# Nanobody design against ribosome hibernation promoting factor

The target is ribosome hibernation promoting factor from Burkholderiales, possibly a single domain of it. Proteins of this family help hold ribosomes inactive when bacterial growth stalls.

Target sequence: MNLKISGHHLELTPSLREFVVNKLERVLRHFDQLIGAEVILSVDKTKEKTGRQIASITVYLKGKEIFVEKCDENMYAAIDKLIDMLDRKVMQYKDKVQDHGREALKHQQPPEAEPLQ

Starting nanobody (VHH): DVQLQASGGGSVQAGGSLRLSCVASQNVSSFNAVGWYRQVPGSQRERVALIYGDDIDYAGSVEGRFTISRDNAKNSIYLQMNNLKPEDSAVYYCRAVYSGFYWGQGTQVTVSS

Predicted complex (target, then binder):
Amino acid sequence: MNLKISGHHLELTPSLREFVVNKLERVLRHFDQLIGAEVILSVDKTKEKTGRQIASITVYLKGKEIFVEKCDENMYAAIDKLIDMLDRKVMQYKDKVQDHGREALKHQQPPEAEPLQ
Amino acid sequence: DVQLQASGGGSVQAGGSLRLSCVASQNVSSFNAVGWYRQVPGSQRERVALIYGDDIDYAGSVEGRFTISRDNAKNSIYLQMNNLKPEDSAVYYCRAVYSGFYWGQGTQVTVSS
Repeated sequence: MNLKISGHHLELTPSLREFVVNKLERVLRHFDQLIGAEVILSVDKTKEKTGRQIASITVYLKGKEIFVEKCDENMYAAIDKLIDMLDRKVMQYKDKVQDHGREALKHQQPPEAEPLQ
Repeated sequence: DVQLQASGGGSVQAGGSLRLSCVASQNVSSFNAVGWYRQVPGSQRERVALIYGDDIDYAGSVEGRFTISRDNAKNSIYLQMNNLKPEDSAVYYCRAVYSGFYWGQGTQVTVSS
């Protein structure tokens, strides 16, 4: 799997990296359309405590992307929420591939919505 | 903090060519993902071309006509658009991913019949 994990305003420890890798391999394996995935883990101290730990992923597929972002006061919890939602979106995508999926790249928003990124 | 400056849009006749350029404030070799996206008013933005690591992907509607490339020496990302069609008319945006998502300004492409 072509996976990139980056930290923004946090130290990306080996334990945190391994936690992400193990969770993602279970969700993304057997996925023929997969080009790769990019995970960004960040801290935004300007937010309330429950939203300060932010985990996002972009899954690059042939012809489309899946984007998920979740937050929590605990980074491992944010990642768990992220994985749960990603799992649902991956399952939805697999169903649509057999129906010539028409899902647009809704989460790629131009400068009008930069804060999403 | 990454800044991207897109340019090269304009008006052309169907069948013509344009080359879009996107100059980055950092080494483009450091970006794991770079791409070109387009949007027609009232529609969702669509991915036109992607470089992710060593992989390149194109939207089916542009495959064979468009070529994405990266020039590390010039810190630039290009989209060569050949055999343009009226349906290619849109605002085109470049995007880079490096610890976050960074978008260039839109550049308008207009293809007339």

The site is a face of β-strands, including target K4, H8, I35, E38, I40, T58, Y60, E65 and F67, with a loop at K62 and G63. Both chains are numbered sequentially, without an antibody numbering scheme.

All structures and binding changes here come from computation, not from the bench. Each mutant carries edits to the nanobody and is compared with the reference, the best design so far.

Mutant 1 combines D57G and S99D. In CDR2, D57 packs against target I35 and K62 and hydrogen-bonds to the G63 backbone, while S99 in CDR3 only grazes target H8 and I40. The pair is predicted to be deleterious. No reliable binding mode emerges; losing the aspartate's hold on the target loop is a possible cause.

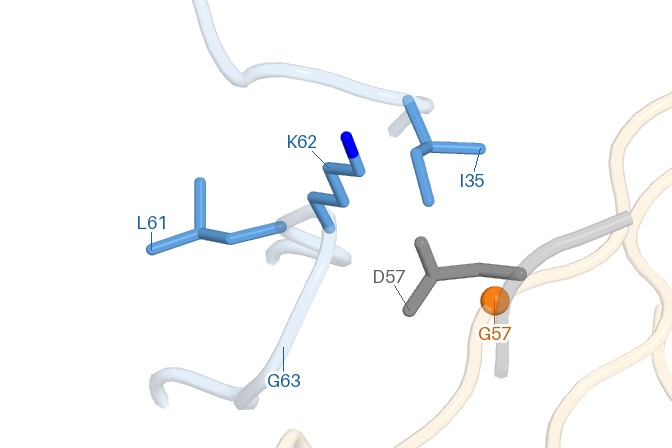
D57G near target I35, K62 and G63, with the old side chain in gray, the new in orange and target residues in blue. Each close-up shows one of several predicted models, with close polar atoms joined by dashes; the text counts only contacts that most of the models share.

Mutant 2 carries N32D, Y52G and D55S. N32 in CDR1 rests on target K4, and D55 on target I35. Y52 in CDR2 packs against target N2, I35, G36 and Y60 and hydrogen-bonds to the backbone of N2 and A37. The mutant ranks far lower. It cannot be placed with confidence, plausibly because glycine leaves a gap where the ring sat.

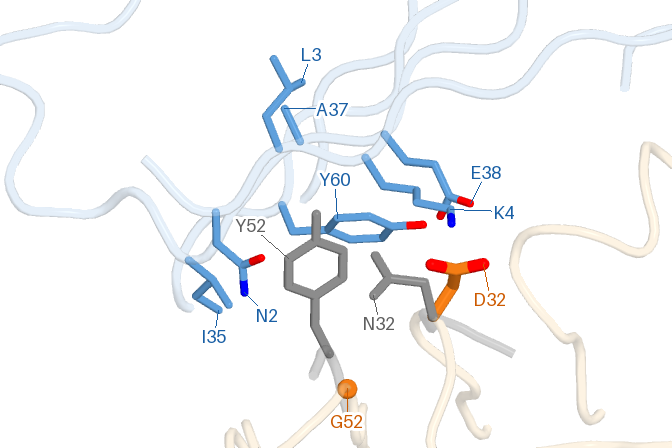
Y52G and N32D overlaid on the reference pose, near target N2, K4, I35 and Y60.

Mutant 3 pairs Y52Q with D57L, replacing that ring and the aspartate at the target loop. These edits are predicted to destabilize the complex severely. The binding mode is uncertain. Glutamine lacks a broad flat face and leucine cannot hydrogen-bond through its side chain, so either may contribute.

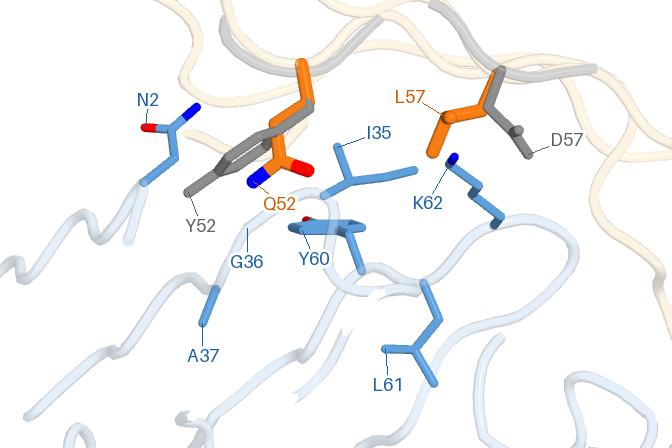
Y52Q and D57L overlaid on the reference pose, near target I35, Y60 and K62.

Mutant 4 is F101Q, at a CDR3 residue lying against target F67. The edit is predicted to be neutral and is not kept. Glutamine retains that packing and hydrogen-bonds to target T58, while binder D57 gains a salt bridge with target K62. An aromatic ring seems dispensable at 101.

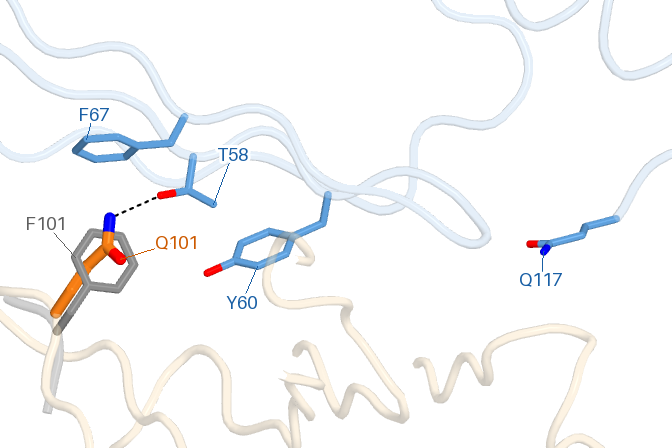
F101Q near target T58, Y60 and F67.

Mutant 5 brings together L50Q, Y52I and F101Y. L50 in CDR2 and Y52 both contact target Y60, and F101 contacts target F67. The result ranks much lower. No dependable pose is found, perhaps because two edits disturb the hydrophobic cover over target Y60.

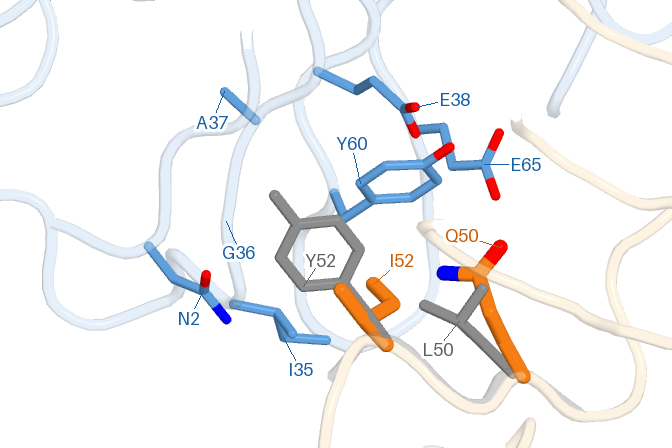
Y52I and L50Q overlaid on the reference pose, near target G36, A37 and Y60.

Mutant 6, D55G, removes a CDR2 side chain that rests on target I35. It is predicted to be deleterious. Glycine makes no lasting target contact and may also loosen the loop.

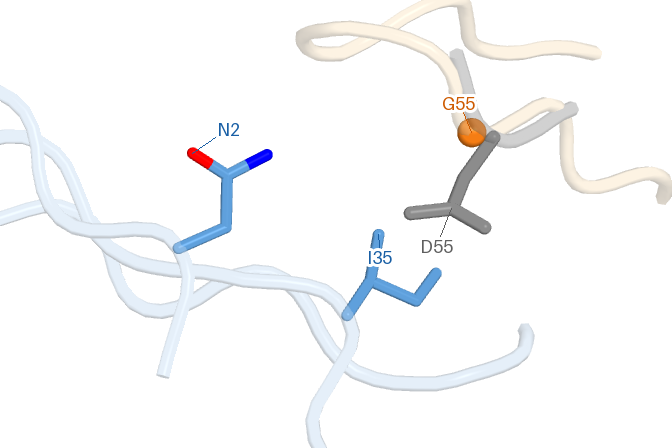
D55G near target N2 and I35.

Mutant 7 is S99Y, enlarging the serine that skims target H8 and I40. The edit is predicted to be beneficial, and this mutant becomes the reference. Tyrosine packs against target H8, apparently reaching surface that serine leaves uncovered, although binder V97 loses its packing on target E38.

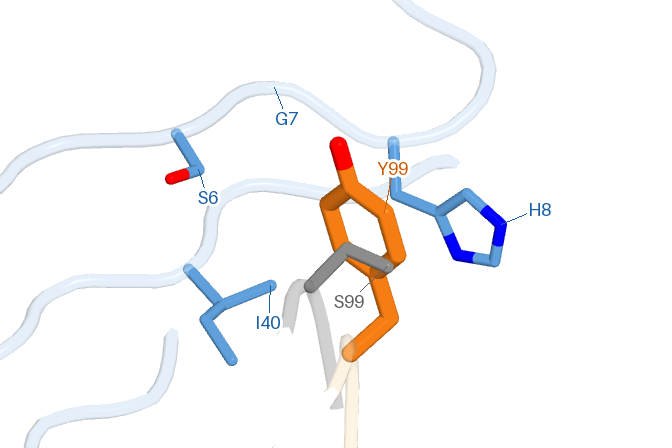
S99Y near target S6, H8 and I40.

Mutant 8, F101W, enlarges the ring beside target F67. It ranks lower. Tryptophan touches target E38, I40, S56, T58 and F67 and hydrogen-bonds to S56, but the nanobody shifts and its D55 loses a hydrogen bond to target N2. The extra bulk may buy local contacts at the expense of the overall fit.

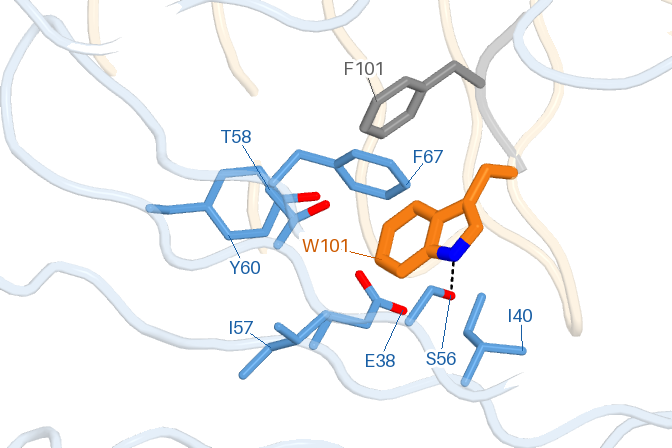
F101W near target I40, S56, T58 and F67.

Mutant 9 combines V97W and F101T in CDR3. V97 lightly brushes target E38 and Y60, and F101 sits on target F67. The pair is predicted to be strongly deleterious. W97 reaches target T58, but T101 has no stable partner. Threonine may be too short, or tryptophan too large.

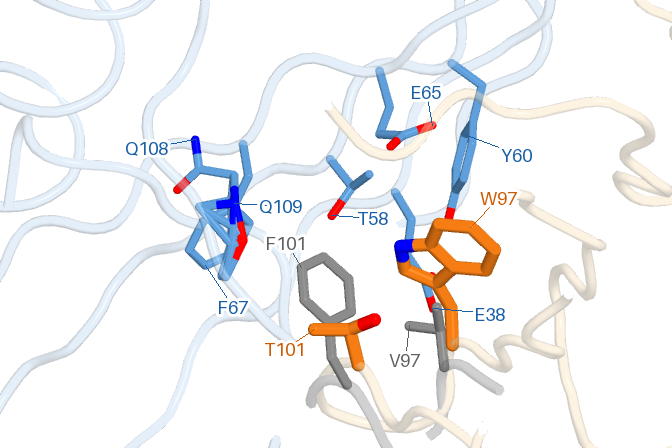
V97W and F101T near target E38, T58, Y60 and F67.

Mutant 10 carries L50F, Y52L and Y99W, changing two contacts with target Y60 and one with target H8. It ranks far below the reference. With no trustworthy pose, the cause is unclear, though hydrophobicity alone appears insufficient across these positions.

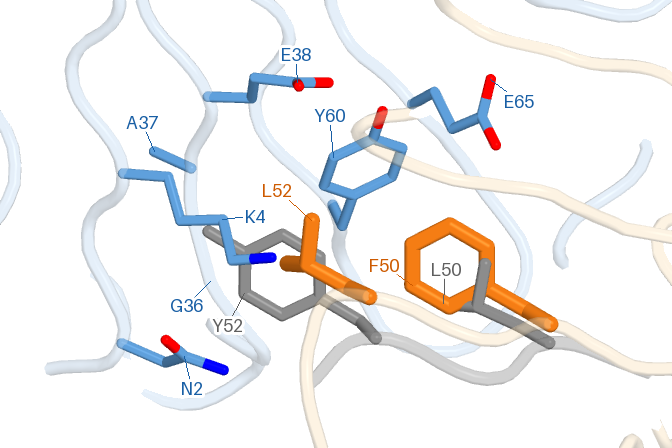
Y52L and L50F near target A37, E38 and Y60.

Mutant 11 is N32Y, at the asparagine against target K4. This edit is predicted to destabilize the complex greatly. The binding mode becomes uncertain, suggesting that there is too little room for tyrosine.

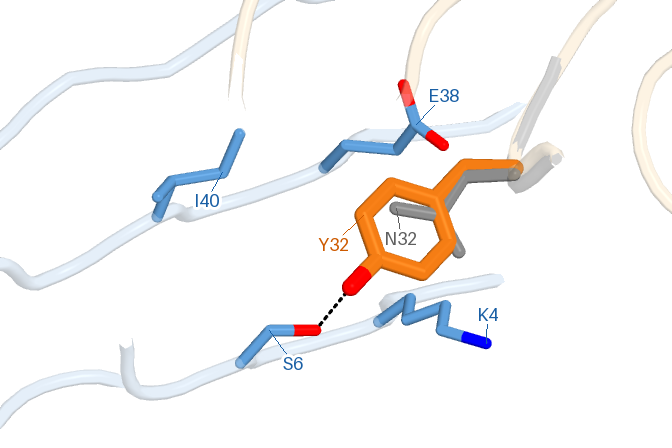
N32Y near target K4, S6 and E38.

Mutant 12 pairs Y52F with G100R. Y52 hydrogen-bonds to the backbone of target N2 and A37, and G100 in CDR3 scarcely meets target I40. The mutant ranks far higher and becomes the reference. F52 gives up those hydrogen bonds but packs against target N2, K4, G36, A37, E38 and Y60, and binder R95 gains a hydrogen bond to target Y60. R100 still only grazes target I40. The ring may settle better without its hydroxyl, but neither edit is tested alone.

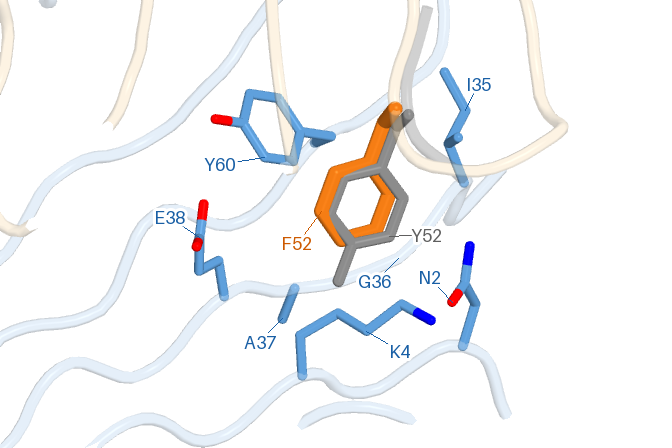
Y52F near target N2, K4, E38 and Y60.

Mutant 13 introduces A33R, Y58W and Y99H. A33 in CDR1 rests on target Y60, Y58 in CDR2 brushes target K62, and Y99 covers target S6 and H8. The set is predicted to be highly deleterious. It yields no convincing pose; arginine crowding the space that alanine fills is one possibility.

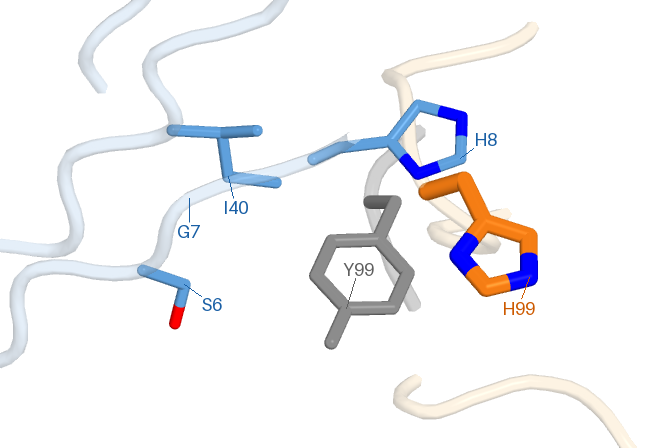
Y99H near target S6, H8 and I40.

Mutant 14 combines L50I, F52I and Y99W, at the residues over target Y60 and H8. It ranks much lower. I50 and W99 keep those respective contacts, but I52 reaches only target I35 and Y60. The pose moves, and binder R95 loses its hydrogen bond to target Y60. Isoleucine probably cannot match the ring's coverage.

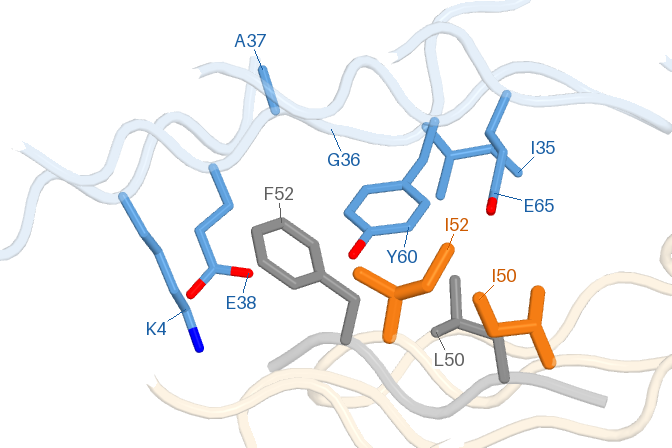
F52I and L50I near target I35, E38 and Y60.

Mutant 15 is A33D with F52Y, altering two residues that contact target Y60. It is predicted to destabilize the complex sharply. No clear pose results. Tyrosine supports binding in earlier models, so suspicion falls on burying a charge at 33, though the restored hydroxyl may also cost something.

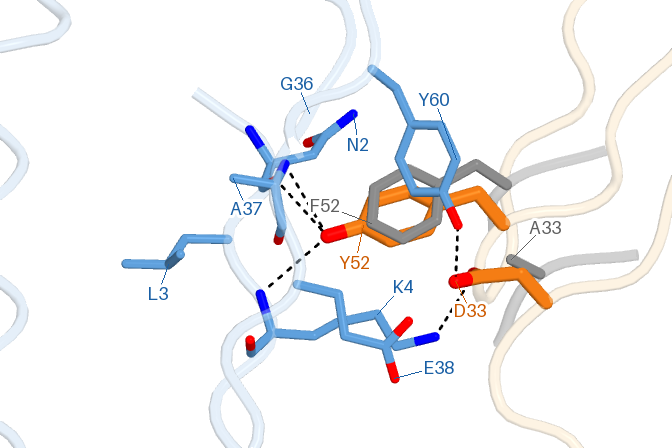
F52Y and A33D near target K4, E38 and Y60.

Mutant 16 carries Y98S, Y99D and F101R in CDR3. Y98 has no persistent target contact, Y99 lies on target S6 and H8, and F101 on target F67 and P115. The combination is predicted to stabilize the complex and becomes the reference. D99 hydrogen-bonds to target H8, and R101 packs on target I40 and F67 while hydrogen-bonding to S56 and T58. S98 makes only glancing contacts. Binder R95 gains a hydrogen bond to target T58, and R100 now packs on target H8. This polar network seems to suit the strands, though the credit cannot be divided.

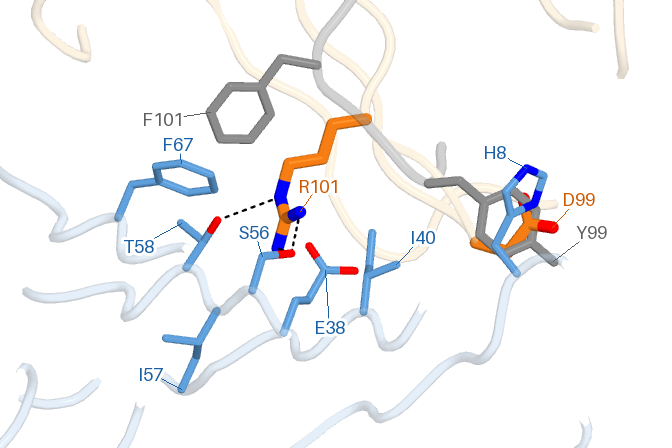
F101R and Y99D near target H8, S56, T58 and F67.

Mutant 17 pairs N32H with A33V. N32 packs on target K4 and now hydrogen-bonds to E38, while A33 rests on target Y60. The pair is predicted to be neutral, so the reference stands. Both new residues keep the packing, but the hydrogen bond is lost. Gains and losses elsewhere appear to balance.

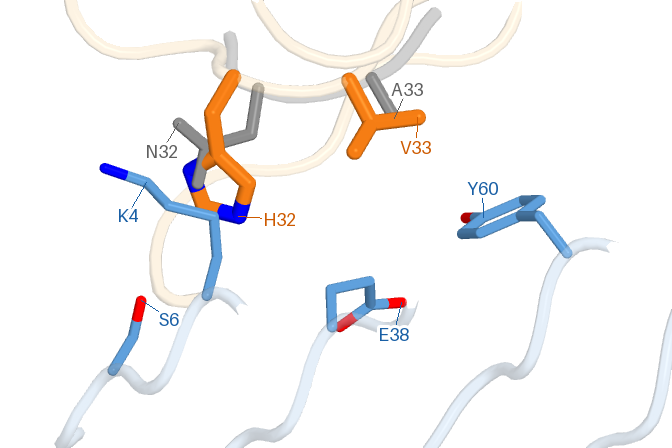
N32H and A33V near target K4, E38 and Y60.

The best design is mutant 16, which ranks far above the start and has a confidently predicted interface. Its net edits are Y52F, Y98S, S99D, G100R and F101R.

Final sequence: DVQLQASGGGSVQAGGSLRLSCVASQNVSSFNAVGWYRQVPGSQRERVALIFGDDIDYAGSVEGRFTISRDNAKNSIYLQMNNLKPEDSAVYYCRAVSDRRYWGQGTQVTVSS

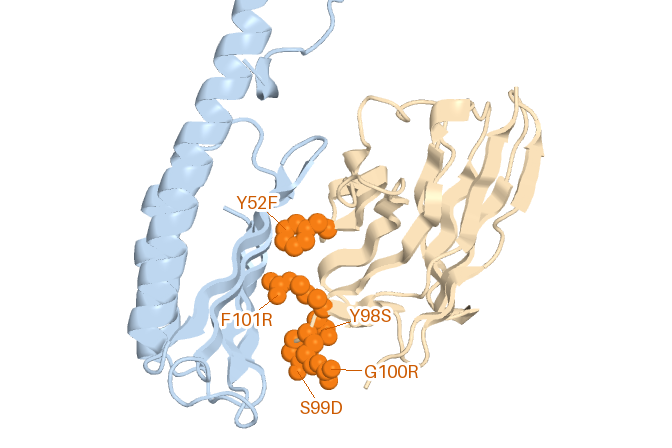
The final complex, with the target in pale blue, the binder in pale orange and side chains that differ from the start as orange spheres.

Against this target, the predictions favor a snug patch around target Y60: an aromatic ring at binder 52, phenylalanine in the best design, with leucine at 50 and a small uncharged residue at 33. Binder 32 suits asparagine or histidine beside target K4. Binder D55 and D57 hold target I35 and the adjacent loop, while framework Y37 and R47, never edited, engage target E65.

In CDR3, the predictions favor a residue at 99 that engages target H8, either tyrosine or, alongside the other final edits, aspartate. A long polar side chain at 101 can both pack on target F67 and hydrogen-bond to T58, which binder R95 also reaches.

Single edits argue against tyrosine at binder 32, glycine at 55 and tryptophan at 101. Nonaromatic residues at 52 and charges at 33 also look worth avoiding, although that evidence comes only from combined edits.